Q: What surface does the binder cover? The target is a cyanobacterial type II toxin-antitoxin VapC family toxin, and the binder is a nanobody.

Target sequence: MNVYVVDTHALAWFIGEDSRLSLQAEKILKGGELGTTQVLVPTLVLAEITHLVQKKRINVGIETVIERIDQSNGFTIIAFDFPILKAMLELPDCWDIHDRIIAATSLYYQAVLITRDNILRSYKNLNTIWD

Starting nanobody: DVQLVESGGGLVQPGGSLRLSCAASGRTFRVLAMGWFRQAPGKEREFVVAIDITGKTKDAVSLEGRFTISRDNAKNTVYLQINSLRPEDTAVYYCASSRFNKIKNFSSESDYDYWGQGTLVTVSS

In silico complex, binder last:
Amino acid sequence: MNVYVVDTHALAWFIGEDSRLSLQAEKILKGGELGTTQVLVPTLVLAEITHLVQKKRINVGIETVIERIDQSNGFTIIAFDFPILKAMLELPDCWDIHDRIIAATSLYYQAVLITRDNILRSYKNLNTIWD
Amino acid sequence: DVQLVESGGGLVQPGGSLRLSCAASGRTFRVLAMGWFRQAPGKEREFVVAIDITGKTKDAVSLEGRFTISRDNAKNTVYLQINSLRPEDTAVYYCASSRFNKIKNFSSESDYDYWGQGTLVTVSS
């Protein structure tokens, strides 16, 4: 069984029940809530969701999001620490810093990254999934 | 599949200390939640302590904090430090791992997918 890392938009669309979330990503994230799949949630992803809530792109407060994730057996919150930073340094320095951190988290845990981002999906050393 | 190999068991005197090791291979250690169980002669195997992939730990309340788990991701190894050993700690100690990080309920054997062969700890009275 694979371990997954979720990026910011995928998680936001999952919580907001947004139709932009692919059927495959929805299935995996639902498994995270049910405890049938392992989904890692970077703390950076949660920080970015706070920004989306402030822009009223999600009608759910960050505390509710964190509680929902913490109560789900398949979700694990992962801090950005020095080992992940070391993995980040191996990624292209021209990438957006948020993408580098999220991708580095996926590489460190040898996980599959749930992302729609075409730049990340085209990178040969990164396992990704969307549809 | 995951292979787990315990080591460090042996004979110790009451009041002593012992450190057990569990080397993991097969799957990436970083995504495994790890636990220690023990089975005394004639008794059911019981939960001792667990550690999740983030380093958060849970221990059996009845063991009074004498058992400490730690992990070293660089060495693919989990450790069990046992302090203030008592004769009733005599048991075979088992390392176990879970594919899922169910940090809220690590006290049940059914939460663990892979098990080591065990290492015997004997506390002489």

A: It covers strand residues V3, Q38, T76 and I78, the helix end at Y108 and Y109, and nearby loop residues M1 and Q110. Numbering is sequential along each chain, without antibody conventions. All structures and binding effects here are computed, not measured. Each trial is compared with the reference, the best design so far.

Q: What does the first edit, V31Q in the binder's CDR1, do?

A: V31 rests against target V3 and Y109. The variant ranks far higher and becomes the reference. Q31 still touches V3 and adds hydrogen bonds to the backbone of target Y109 and Q110. Its amide probably satisfies polar groups that valine cannot, outweighing some packing lost by binder I53 and F100.

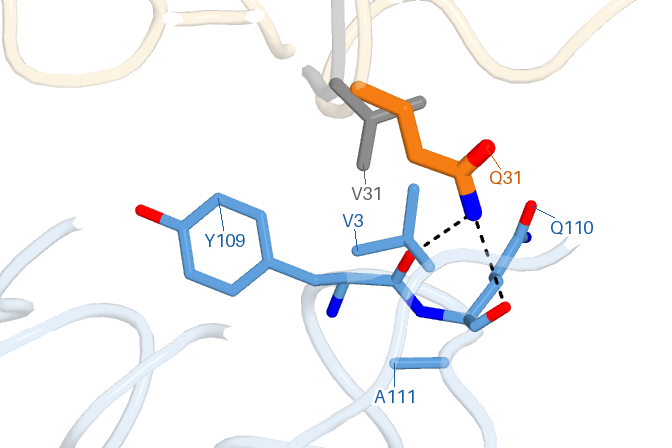
V31Q beside target V3, Y109 and Q110, with the old side chain gray, the new one orange and target residues blue. Dashes in these pictures mark polar contacts in a single prediction; only those that persist from model to model count as bonds in the text.

Q: What about R30W in CDR1 together with R99V in CDR3?

A: R30 hydrogen-bonds to target Y108's backbone and lies against Y108 and Y109, while R99 touches target M1. The pair is predicted to be severely damaging. No reliable binding arrangement emerges. Losing two long, flexible, charged side chains may be responsible, but their effects cannot be separated.

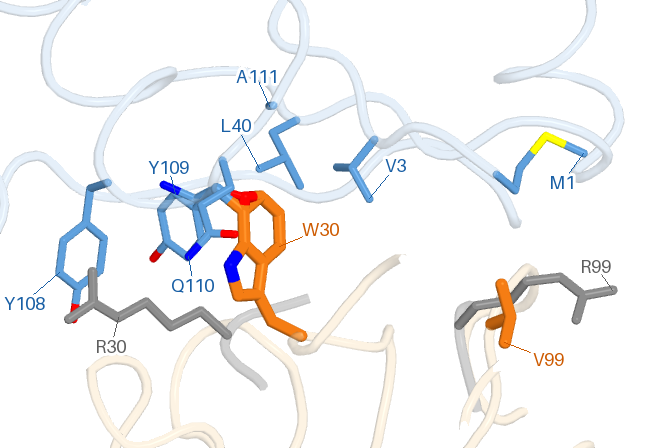
R30W and R99V with target M1, Y108 and Y109.

Q: And Q31W?

A: Q31 touches target V3 and bonds to the Y109 and Q110 backbone. Tryptophan ranks far lower. The model cannot place this binder with confidence; the rigid indole is probably too bulky and cannot reproduce the amide's bonds.

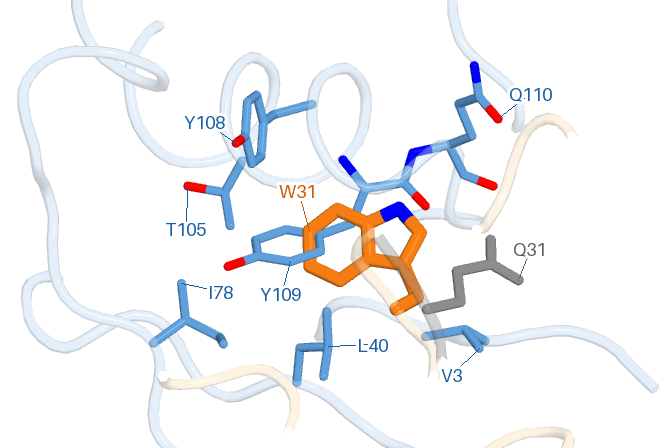
Q31W, laid onto the earlier design's pose, near target V3, Y109 and Q110.

Q: How does a smaller ring, Q31F, fare?

A: It replaces the same V3 contact and backbone bonds, and is predicted to destabilize the complex greatly. Again the placement is uncertain. Phenylalanine offers no side-chain hydrogen bonds, and its ring may fit poorly.

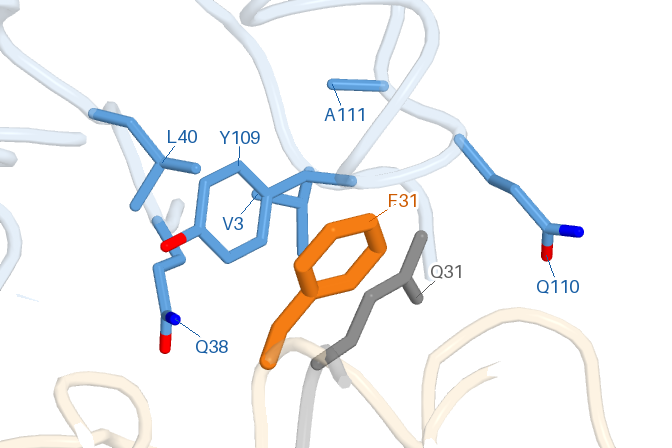
Q31F near target V3, Y109 and Q110.

Q: What happens with Q31R?

A: Arginine displaces the amide linking target Y109 and Q110. This variant is predicted to bind far more weakly. R31 touches V3 and Y109 but keeps only the Q110 backbone bond. Binder T28 loses Q110, and binder R27 trades its M1 bond for one to Q110, suggesting that the longer side chain shifts CDR1.

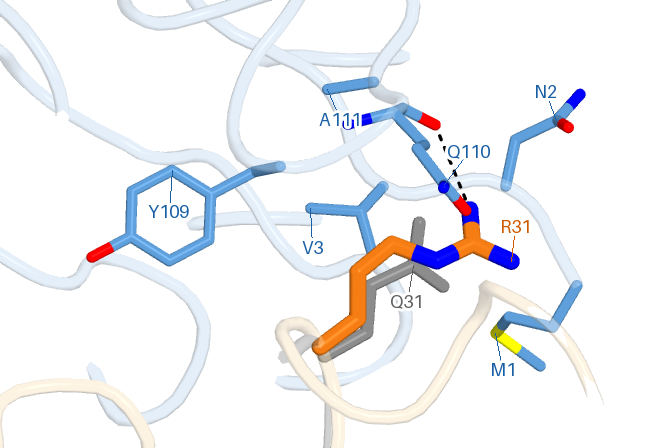
Q31R with target M1, V3, Y109 and Q110.

Q: And R99M?

A: Binder R99 leans on target M1. The edit is expected to hurt. Methionine only grazes target M1 and Q38, although binder K102 gains contact with target F75. Arginine's reach or charge may matter here.

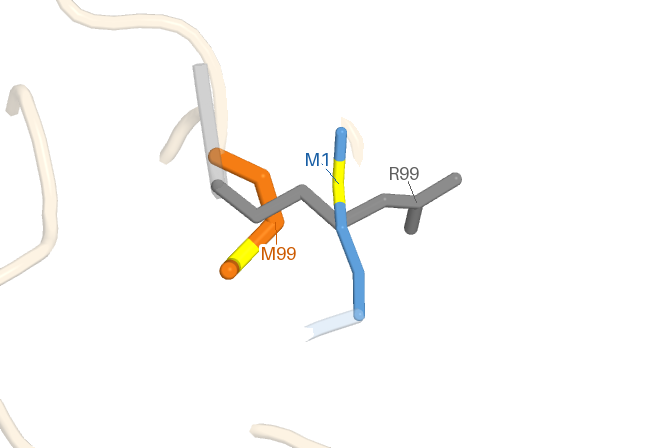
R99M near target M1.

Q: What does Q31S do?

A: It shortens the side chain spanning target V3, Y109 and Q110, and the design ranks lower. S31 retains V3 and bonds to target Q38 through its own backbone, but seems too short to reach the Y109 and Q110 backbone. Binder R27 and T28 also lose their holds on M1 and Q110.

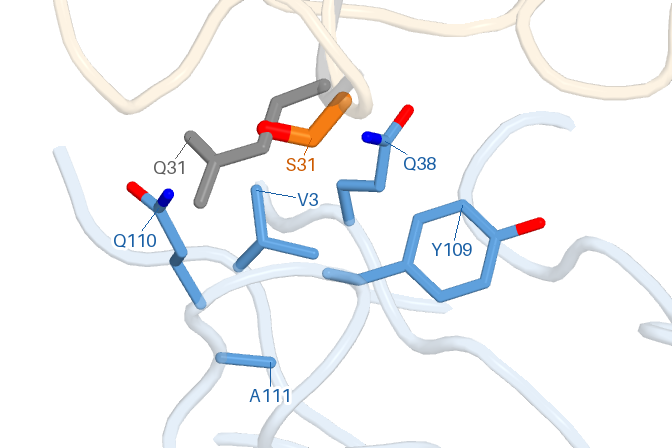
Q31S with target V3, Q38, Y109 and Q110.

Q: What about I53L in CDR2?

A: In the reference, I53 sits against target T76. Leucine is predicted to destabilize the complex. It meets target L40 and Y109 instead, while binder R27 and T28 release M1 and Q110. Both side chains are hydrophobic, so the different branching probably changes how the binder sits.

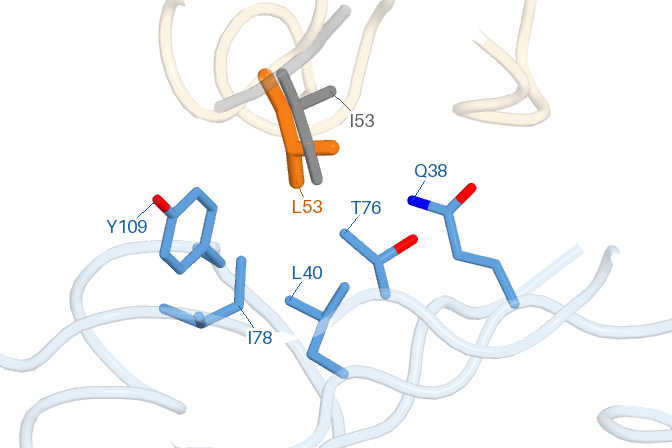
I53L among target L40, T76 and Y109.

Q: And F106P in CDR3?

A: F106 makes no lasting contact with the target. The edit is predicted to be advantageous and joins the reference. Proline makes no steady contact either. Binder I53 regains target I78, while bonds from binder R27 to M1 and N101 to T76 disappear. These contacts do not explain the gain; proline might restrain the loop in a useful shape.

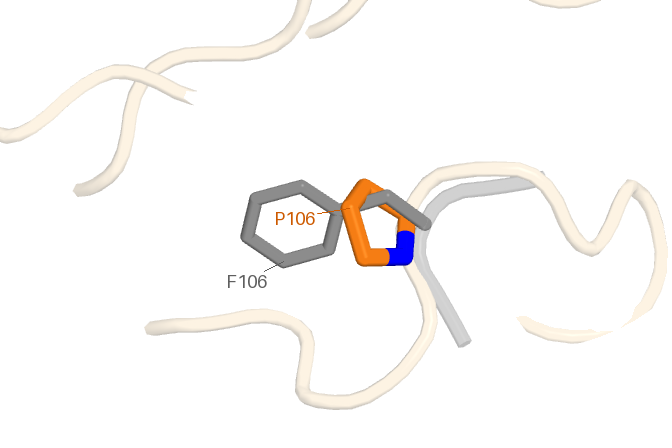
F106P, with no target residue close enough to be drawn.

Q: How do T54S in CDR2 and F100R in CDR3 fare together?

A: T54 brushes target T76, I77 and I78, and F100 rests on target Q38. The pair is predicted to bind more tightly, and both edits carry forward. S54 remains peripheral, while R100 keeps Q38 and adds a hydrogen bond to target G35's backbone. Binder R30, I53 and N101 gain packing against Y109, L40 and V3, respectively. The new bond may contribute, but neither edit is tested alone.

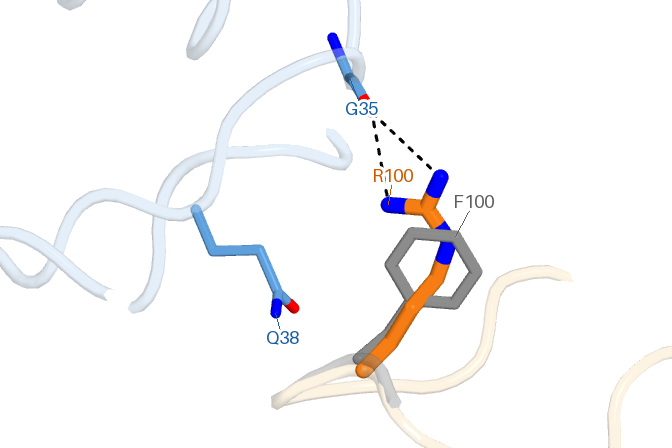
F100R with target G35 and Q38.

Q: What follows from N101Q in CDR3?

A: N101 nestles against target V3 and Q38, bonding to Q38 through its backbone. Glutamine ranks far lower. It keeps Q38 and adds bonds to target T76 and the V39 and G74 backbone, but leaves V3, and binder I53 loses T76. The extra length may disturb neighbouring packing, so more hydrogen bonds need not mean a better interface.

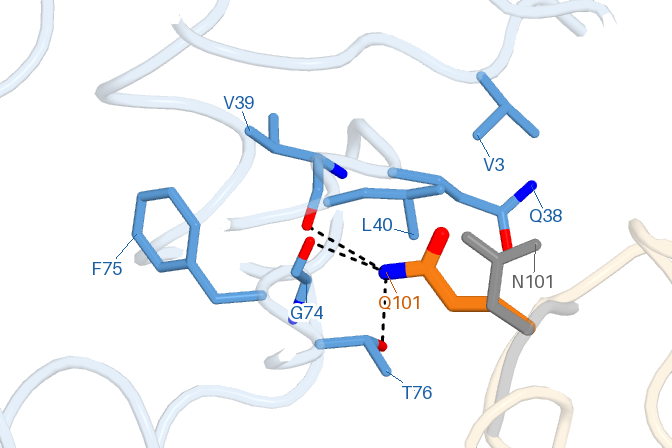
N101Q among target V3, Q38, V39, G74 and T76.

Q: And Q31N?

A: This shortens the amide side chain touching target V3, Y109 and Q110 by one carbon. Binding is predicted to be weaker. N31 contacts Y109 and bonds to its backbone but misses V3 and Q110; binder T28 and N101 also lose packing. The amide apparently needs glutamine's reach.

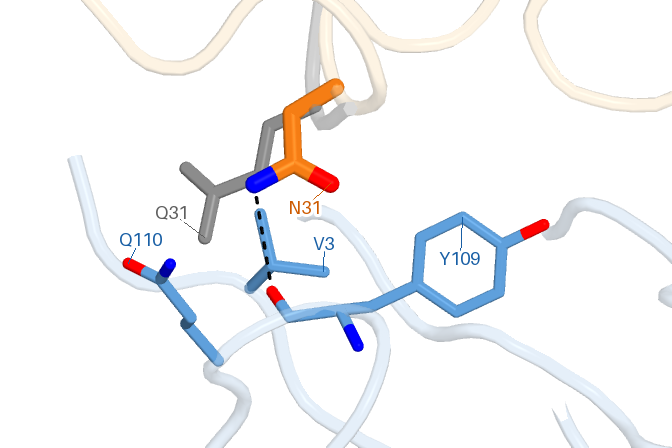
Q31N beside target V3, Y109 and Q110.

Q: What does S54L do?

A: Binder S54 only skims target T76, I77 and I78. Leucine is expected to hurt considerably. It settles on T76, but binder I53 loses L40 and I78, and N101 loses V3. Added bulk probably pushes these neighbours off the target.

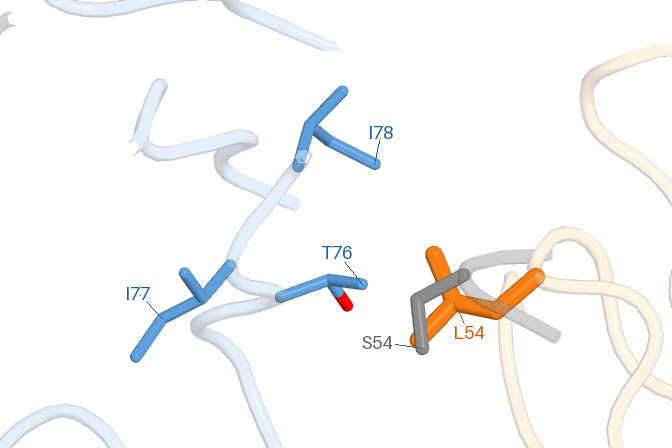
S54L near target T76, I77 and I78.

Q: What about N101Y with K102N, both in CDR3?

A: N101 contacts target V3 and Q38. K102 bonds to the backbone of target D70, S72 and F75 and touches target N73. Together the edits rank far lower. Y101 spreads over Q38, V39, L40 and T76 and bonds to the V39 and G74 backbone, while binder I53 loses T76, as with glutamine. N102 bonds only to target N73's backbone. Crowding at 101 or the loss of lysine's bonds could each be responsible.

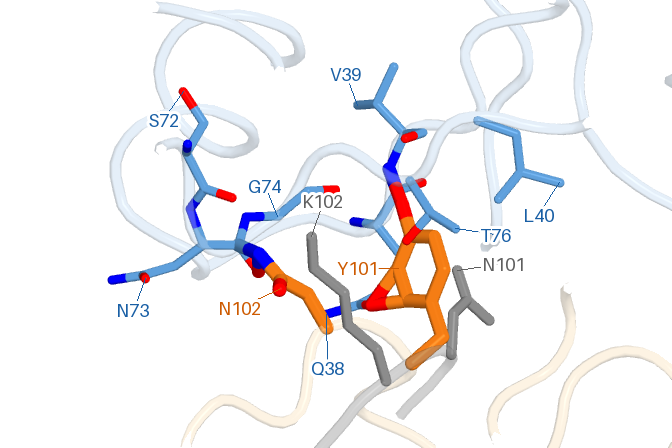
N101Y and K102N with target Q38, V39, L40, N73 and T76.

Q: And Q31I?

A: Isoleucine replaces the glutamine that touches target V3 and bonds to Y109 and Q110. It is predicted to be damaging. I31 contacts V3 and Y109, like the original valine, without the backbone bonds. Binder R100 gains a bond to target N73, but T28 and N101 lose packing. Hydrophobic contact alone seems insufficient here.

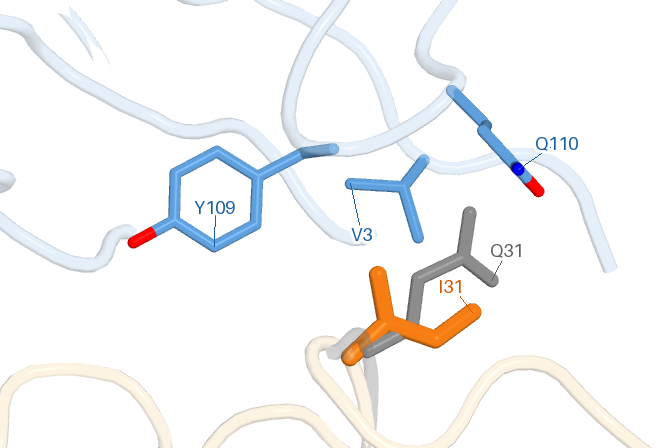
Q31I beside target V3, Y109 and Q110.

Q: Which design ranks highest overall?

A: The one carrying V31Q, T54S, F100R and F106P. It ranks far above the start, and its interface is predicted with confidence.

Final nanobody: DVQLVESGGGLVQPGGSLRLSCAASGRTFRQLAMGWFRQAPGKEREFVVAIDISGKTKDAVSLEGRFTISRDNAKNTVYLQINSLRPEDTAVYYCASSRRNKIKNPSSESDYDYWGQGTLVTVSS

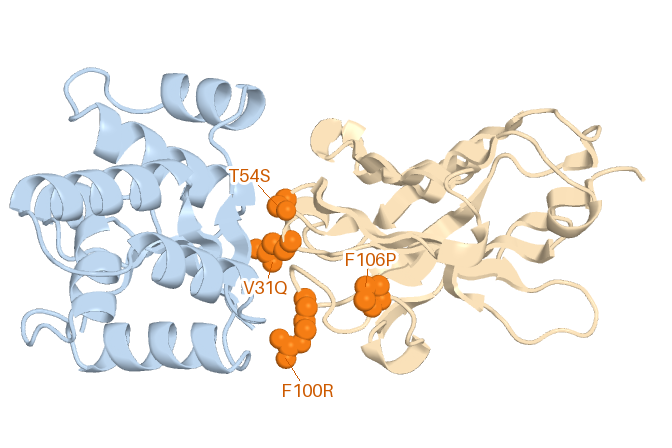
The final complex, with the target pale blue, the binder pale orange and side chains that differ from the start as orange spheres.

Q: What does this target want from a binder?

A: The predictions favor polar side chains of the proper length to reach its exposed backbone. In CDR1, Q31 bonds to target Y109 and Q110, supported by T28 on Q110 and R30 on Y108. In CDR2, hydrophobic I53 covers target L40, T76, I78 and Y109, with a small residue beside it at 54. In CDR3, R99, R100 and compact N101 gather around target Q38, R100 also reaches G35, and K102 bonds to the D70, S72 and F75 backbone. Proline is favored at 106, away from the interface. The predictions argue against rings or arginine at 31 most of all, but also shorter or purely hydrophobic residues there, leucine at 53 or 54, methionine at 99, and a longer side chain at 101.